Designing a minibinder against RdgC

The target is the bacterial recombination-associated protein RdgC: MDIDLERAAVQSSLIGQDFLTWLWATSEQQQGIFQTPKGETFLLLVEQRVTVQGGEGEGKETAVCSGPMAELKEARAGLKTGKKVGQAKLRIEHDTHAWQVSMNADQFALTGLKTPRVDTRVEEGDDPDGIFLEKLFLIEQALAYLDHVFALFLKRRMGPEWSEEVKRIRAWIQAA

The starting minibinder is: SILLIVIMIKITKSKIQVLKNFLEEEKKNEEFSGKQEEMAKSRIDKFEELLKKYEEELEEELQ

The predicted pose of the binder on its target:
Amino acid sequence: MDIDLERAAVQSSLIGQDFLTWLWATSEQQQGIFQTPKGETFLLLVEQRVTVQGGEGEGKETAVCSGPMAELKEARAGLKTGKKVGQAKLRIEHDTHAWQVSMNADQFALTGLKTPRVDTRVEEGDDPDGIFLEKLFLIEQALAYLDHVFALFLKRRMGPEWSEEVKRIRAWIQAA
Amino acid sequence: SILLIVIMIKITKSKIQVLKNFLEEEKKNEEFSGKQEEMAKSRIDKFEELLKKYEEELEEELQ
């Protein structure tokens, strides 16, 4: 067994926890507002089902919190005890489009992706390939927004700014 | 670095799985709509093109 590969696998899960915790704090502090590299604005919000893990005390603790933003108080309290976000349900908005998707920290796995509504029923006279291609485009849009916020995080996490980011996140955690 | 490679592999695998899930859903609809078989095949082919794009990206990341 390659110990460098095993160590990287463990470290990548910890990076995923840092990412989801950073994402929640950053989104909250800037009202969900993010910009693409081209300067277009989109929203990314942590809205439902935040799982936190680790923290103070014996053994691994996991808390699953569901509901509107106001009902995420238990997850925020878990962060105060040193836990980090292990899974979060995200909402992405751009123009009139909205997406939902859950991500876990361990594998960056995406589950339950809901794209904006596209009528995929085919009737006589419709262009079924055009309707279907719009769905594929909407899927790729969601993946691109997630890539972008991860790139923002990674630049900070692997750069000299991370210690200041940790202070910012900790202040946000304590202010709740 | 090995850490960044592992992270990118995880992310790319996650994208592949998203596309596979949508592909499976489309194949299921084809089985219940015989009249739509020709159109469903075209849609499946287009999903497989996009999946190939990400699989090629994964292969580059594994180098």

Every structure and effect described here is a computer prediction, not a measurement.

With phenylalanine in place of Leu3 and leucine in place of Lys53, does the binder gain or lose affinity? Neither; predicted affinity holds. In the first helix, residue 3 keeps the target's Ala8 and Gln11 and trades Ser12 for Ile15 and Met158. Residue 53, in the second helix, makes no lasting contact either way. Other contacts come and go, perhaps cancelling out, and we keep the starting design.

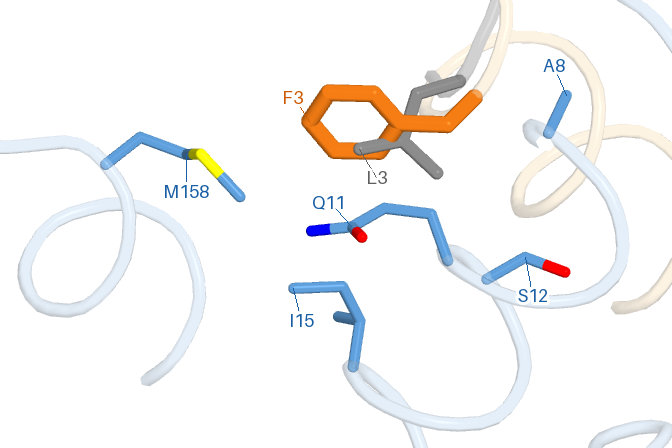
Phenylalanine (orange, new) in place of Leu3 (gray, old), with the target's Ala8, Gln11, Ser12, Ile15 and Met158 in blue. The close-ups each come from a single predicted structure, whose polar contacts are dashed; a bond that most other predictions lack is treated as absent in the text.

Were the binder to carry glycine in place of Met39, how would it fare? Likely on par with the start. Methionine reaches from the second helix to the target's Val122 and Pro128, whereas glycine has no side chain to offer. Those contacts seem dispensable, but nothing is gained, so methionine stays.

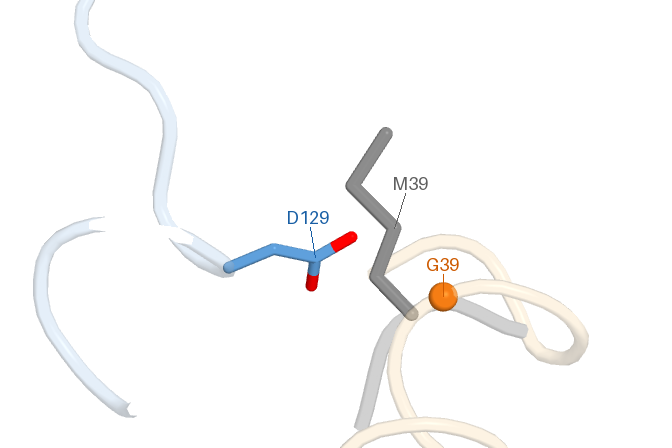
Glycine in place of Met39 near the target's Asp129, with the old binder laid onto the new pose.

Does histidine in place of Leu4 compromise binding? No, it is predicted to match the start. Leucine rests against the target's Leu154, which the more polar histidine only grazes. This hydrophobic contact apparently contributes little, and the swap is set aside.

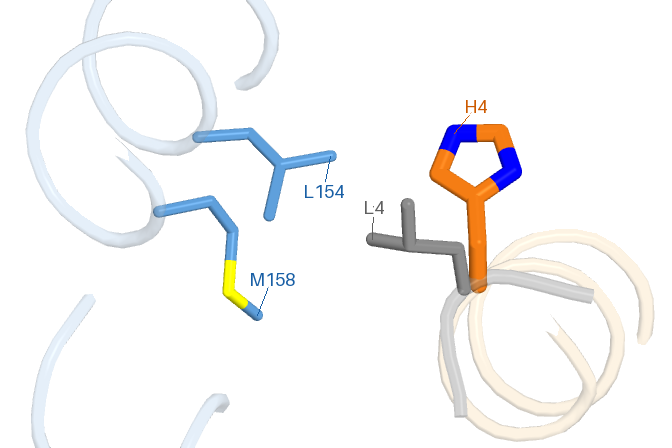
Histidine in place of Leu4, beside the target's Leu154 and Met158.

Is methionine in place of Leu3 better, worse or a tie? A predicted tie. The flexible chain keeps the target's Gln11 and Ser12, leaves Ala8 and reaches Ile15 and Met158. As with phenylalanine, extending toward those hydrophobic residues brings no evident benefit, so leucine remains.

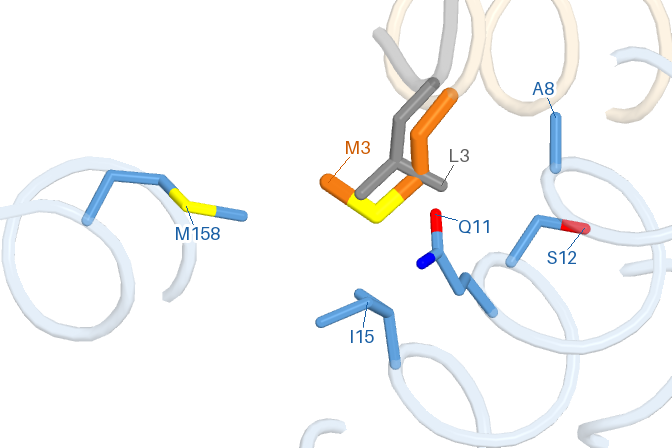
Methionine in place of Leu3, among the target's Ala8, Gln11, Ser12, Ile15 and Met158.

Do alanine in place of Ile2 and valine in place of Leu4 raise or lower affinity? Neither, by prediction. Both isoleucine and alanine merely brush the target near Ala8, while the shorter valine nearly loses the target's Leu154. This end of the helix seems tolerant of smaller side chains. Neither swap is kept.

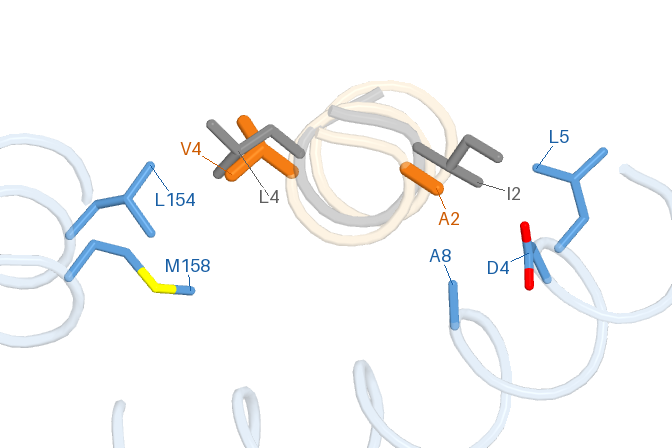
Alanine in place of Ile2 and valine in place of Leu4, with the target's Asp4, Leu5, Ala8, Leu154 and Met158.

How would the binder fare with serine in place of Phe22? Probably about as well as the start. The ring, late in the first helix, lies against the target's Leu113, Lys135 and Ile139, while serine hardly reaches Ile139. The contacts do not explain why losing so much packing is tolerated. Phenylalanine stays.

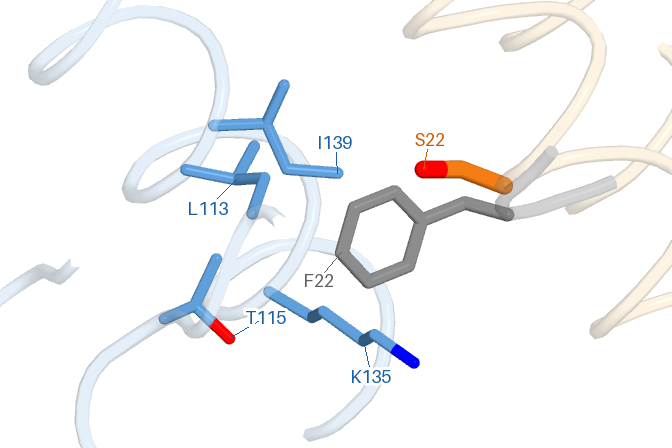
Serine in place of Phe22, near the target's Leu113, Lys135 and Ile139.

Do lysine in place of Asp45 and isoleucine in place of Leu51 compromise binding? No, they bring a predicted improvement. Neither second-helix position holds a steady contact with the target, before or after. Altered charge or helix packing might act indirectly, but we cannot credit either swap alone. Both enter the best design so far.

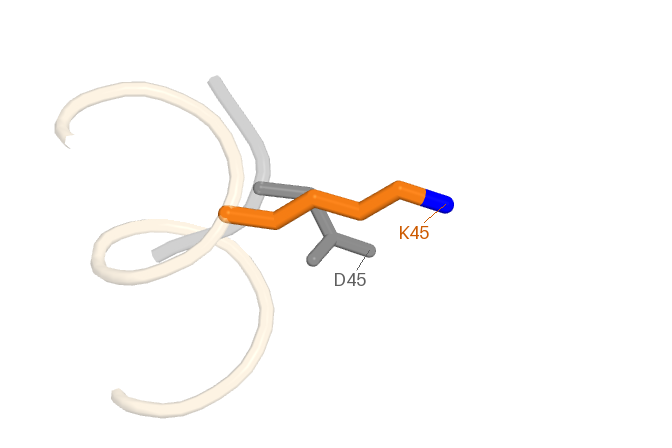
Lysine in place of Asp45, with no target residue close enough to draw.

Better, worse or level: where does valine in place of Ile11 land? Level with the best design so far, in the prediction. Both branched hydrophobic side chains nestle against the target's Phe108 and Phe150, so one carbon fewer appears to suffice, even though the binder's Leu4 slips off the target's Leu154. We retain isoleucine.

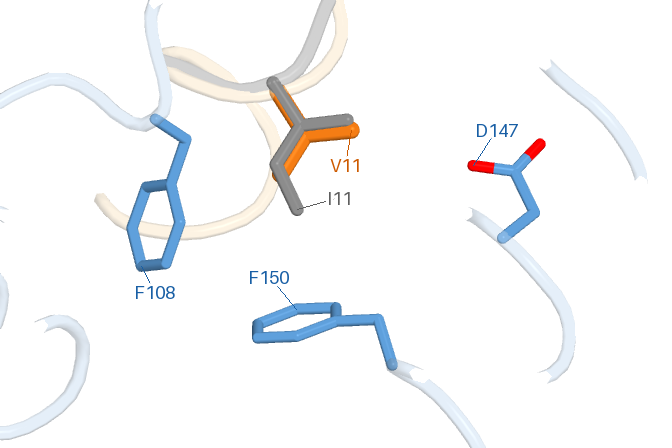
Valine in place of Ile11, with the target's Phe108, Asp147 and Phe150.

Does lysine in place of Ser14 gain or lose affinity? It loses predicted affinity. From the first helix, serine hydrogen-bonds to the target's backbone at Phe108 and Leu110. Lysine lies along the target's Gln107, Phe108 and Ala109 but makes neither bond. A small hydroxyl probably satisfies this backbone in a way a long chain cannot, and serine stays.

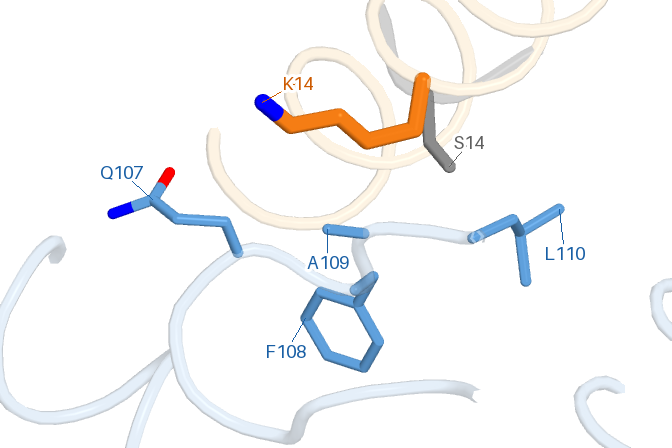
Lysine in place of Ser14, alongside the target's Gln107, Phe108, Ala109 and Leu110.

Suppose the first helix carries glutamate in place of Lys10: how does the binder fare? Likely better than the best design so far. Glutamate preserves the hydrogen bond to the target's Ser12 and the contact with Gln107, while giving up packing on Ser12 and Phe108 and a bond to Asp106's backbone. Fewer contacts do not explain a gain, though a shorter, acidic partner may suit the Ser12 hydroxyl. Glutamate is carried forward.

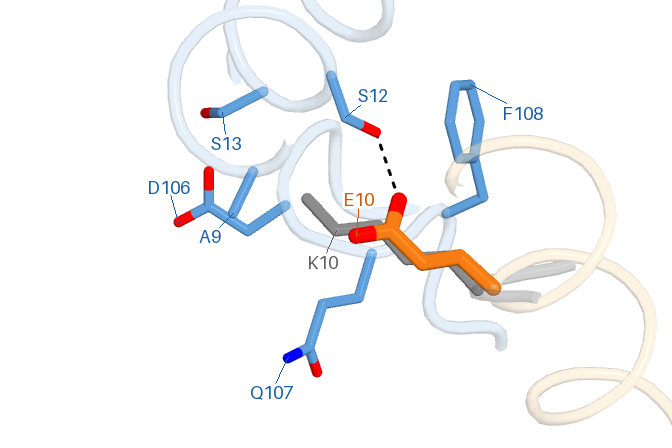
Glutamate in place of Lys10, near the target's Ser12, Asp106, Gln107 and Phe108.

Is binding compromised by lysine in place of Glu10 together with leucine in place of Asn29? Yes, it is predicted to weaken. Lysine recovers its former contacts, including the target's Asp106 and Phe108, while binder loop residue 29 has no stable contact in either form. This agrees with a preference for glutamate at 10, although leucine could also contribute. Both swaps are dropped.

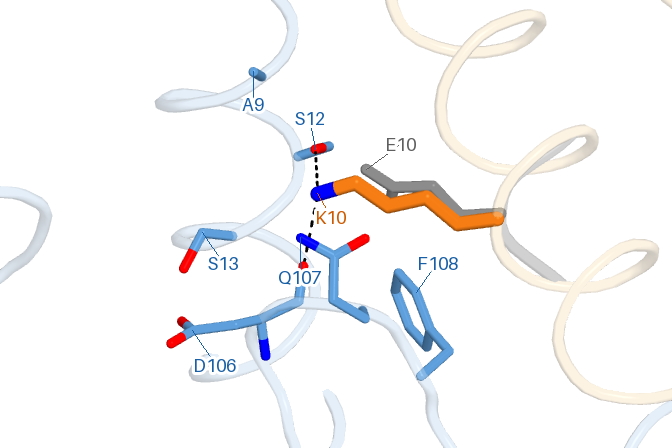
Lysine in place of Glu10, near the target's Ser12, Asp106, Gln107 and Phe108.

Are glutamine in place of Met39 and glutamate in place of Lys46 better, worse or a tie? Worse, the prediction says. Residue 39 leaves the target's Val122 and only skims Pro128. Residue 46 keeps the target's Phe132 and Leu136 but loses Asp129 and Leu133. Repulsion between glutamate and Asp129 is plausible, especially as glycine was tolerated at 39, but the effects cannot be separated. We keep neither.

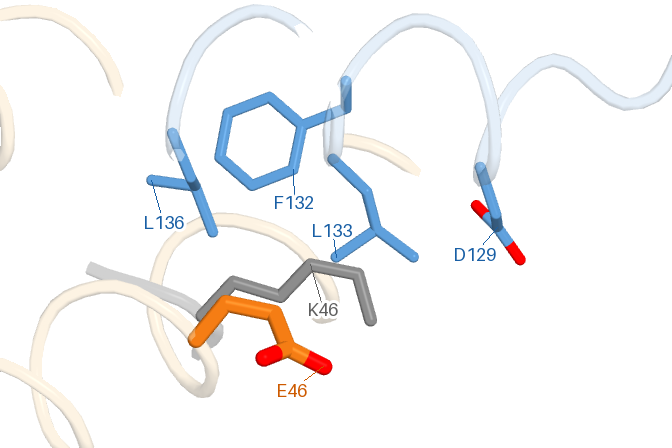
Glutamate in place of Lys46, with the target's Asp129, Phe132, Leu133 and Leu136.

With leucine in place of Ile2 and phenylalanine in place of Arg43, does affinity rise or fall? Computed affinity falls. Leucine sits more fully against the target's Asp4, Leu5 and Ala8. Phenylalanine, in the second helix, forfeits arginine's hydrogen bonds to the target's Thr120, keeps Phe132 and adds Lys135 and Leu136. Meanwhile the binder's Lys46 and Phe47 lose Phe132. The ring may crowd its neighbours, though either swap could be responsible, and both are discarded.

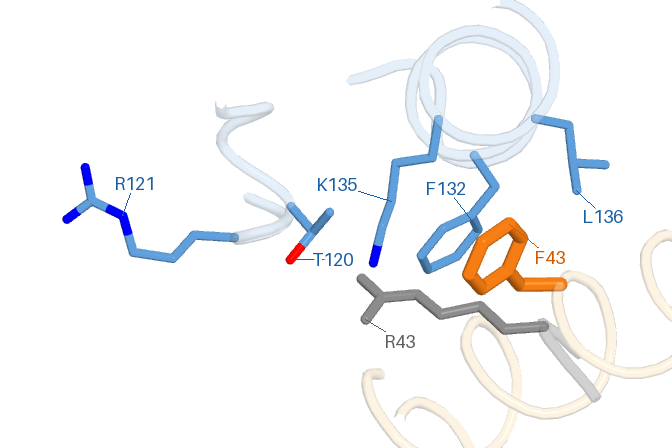
Phenylalanine in place of Arg43, with the target's Thr120, Phe132, Lys135 and Leu136.

What would lysine in place of Phe22 do? It would likely fare worse than the best design so far. Lysine still meets the target's Leu113 and Ile139, even bonding to Leu113's backbone, but loses Lys135. Since serine was tolerated in the starting design, the trouble may be a positive charge on a hydrophobic patch beside Lys135, more than the missing ring. Phenylalanine remains.

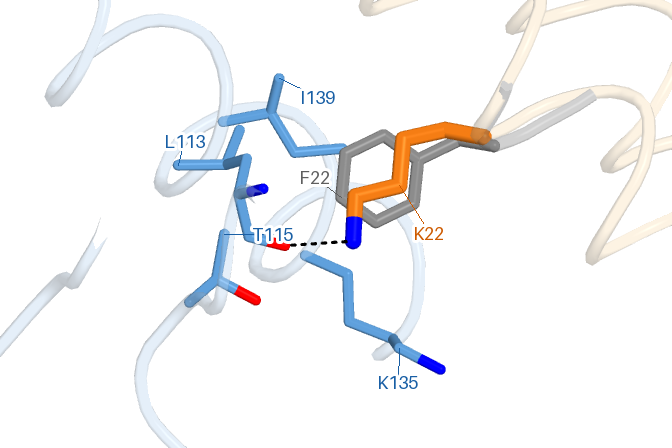
Lysine in place of Phe22, near the target's Leu113, Lys135 and Ile139.

Does glutamine in place of Glu26 compromise binding? Yes, in the prediction. This first-helix glutamate has no persistent contact here, and glutamine just brushes the target's Phe132, so direct contacts explain little. Glu26 does pair with the target's Lys135 in some other designs, hinting that its charge helps. We leave it unchanged.

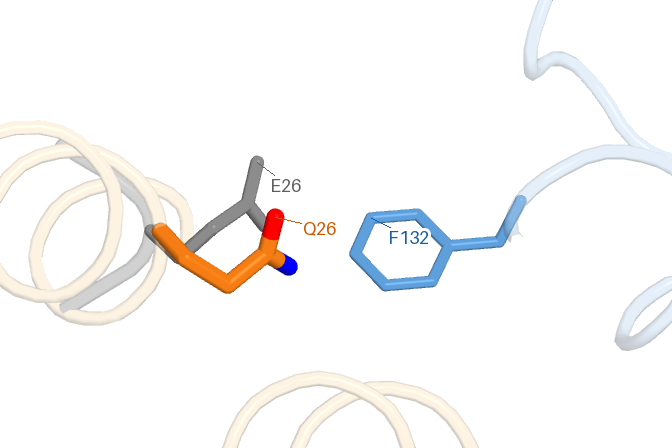
Glutamine in place of Glu26, near the target's Phe132.

Is glutamate in place of Arg43 better, worse or even? Better, as modelled. The binder shifts, and residue 43 leaves the target's Thr120 and Phe132 to lie against Glu140, an unpromising meeting of like charges. The binder's Phe22, however, trades the target's Leu113 for Phe132 and Leu136, and its Glu26 also settles on Phe132. The benefit probably comes from this new seating. This becomes the best design so far.

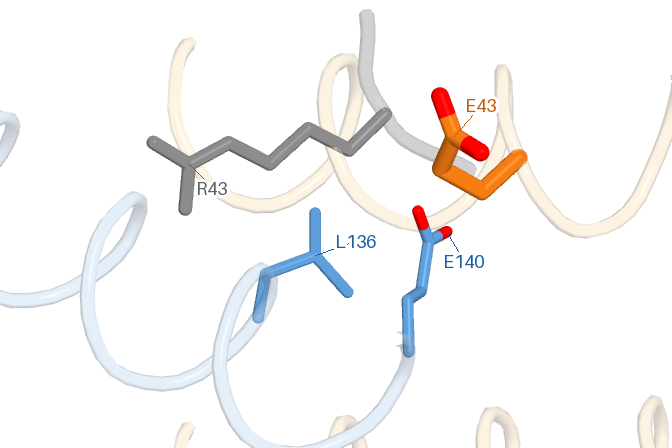
Glutamate in place of Arg43 near the target's Leu136 and Glu140, with the old binder laid onto the new pose.

Does tyrosine in place of Phe22 gain or lose affinity? Neither; predicted affinity is conserved. Both rings cover the target's Phe132, Lys135, Leu136 and Ile139. Tyrosine adds a hydrogen bond to Phe132's backbone, but the salt bridge from the binder's Glu26 to Lys135 disappears, possibly offsetting it. Phenylalanine is retained.

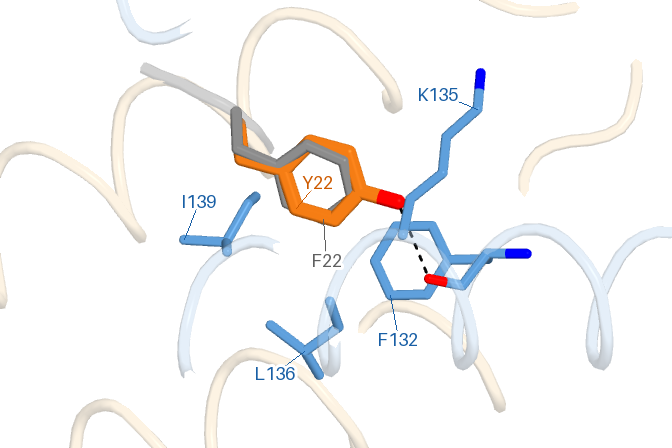
Tyrosine in place of Phe22, against the target's Phe132, Lys135, Leu136 and Ile139.

The best design overall carries Glu10, Glu43, Lys45 and Ile51, and is predicted to bind far better than the start, with a confidently modelled interface: SILLIVIMIEITKSKIQVLKNFLEEEKKNEEFSGKQEEMAKSEIKKFEELIKKYEEELEEELQ

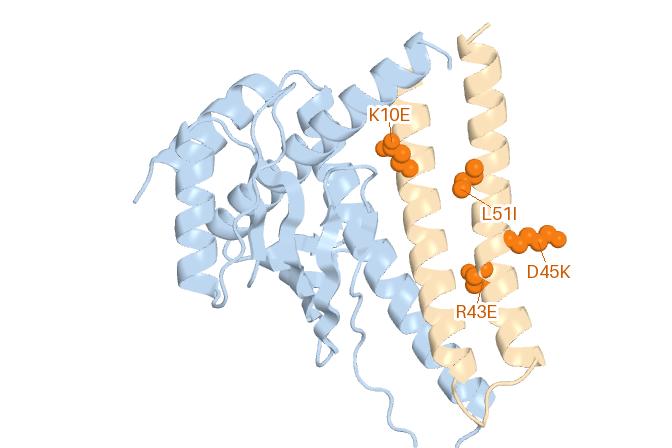
The final complex, with the target pale blue, the binder pale orange and side chains that differ from the start as orange spheres.

So what does this target want? The predictions favor a first helix with hydrophobic side chains at 7 and 11 against the target's Phe108 and Phe150, a small hydroxyl at 14 for the backbone of Phe108 and Leu110, and glutamate at 10 for Ser12. The binder's Lys15 pairs with the target's Asp147 and its Val18 rests on Leu110, though these, like Ile7, were never varied. Binder positions 2 to 4 appear forgiving.

Farther along, the final model seats an aromatic ring at binder position 22 on the target's Phe132, Leu136 and Ile139, with Glu26 pairing with the target's Lys135. The binder's Ser33 and Gln36 hydrogen-bond to the target's Asp129. Glutamate at 43 is favored, apparently through the pose it permits, as is the pair of Lys45 and Ile51 away from the interface.

The predictions argue against lysine at binder positions 10, 14 and 22, against glutamine at 26 and, less certainly because they came with other swaps, against phenylalanine at 43 and glutamate at 46.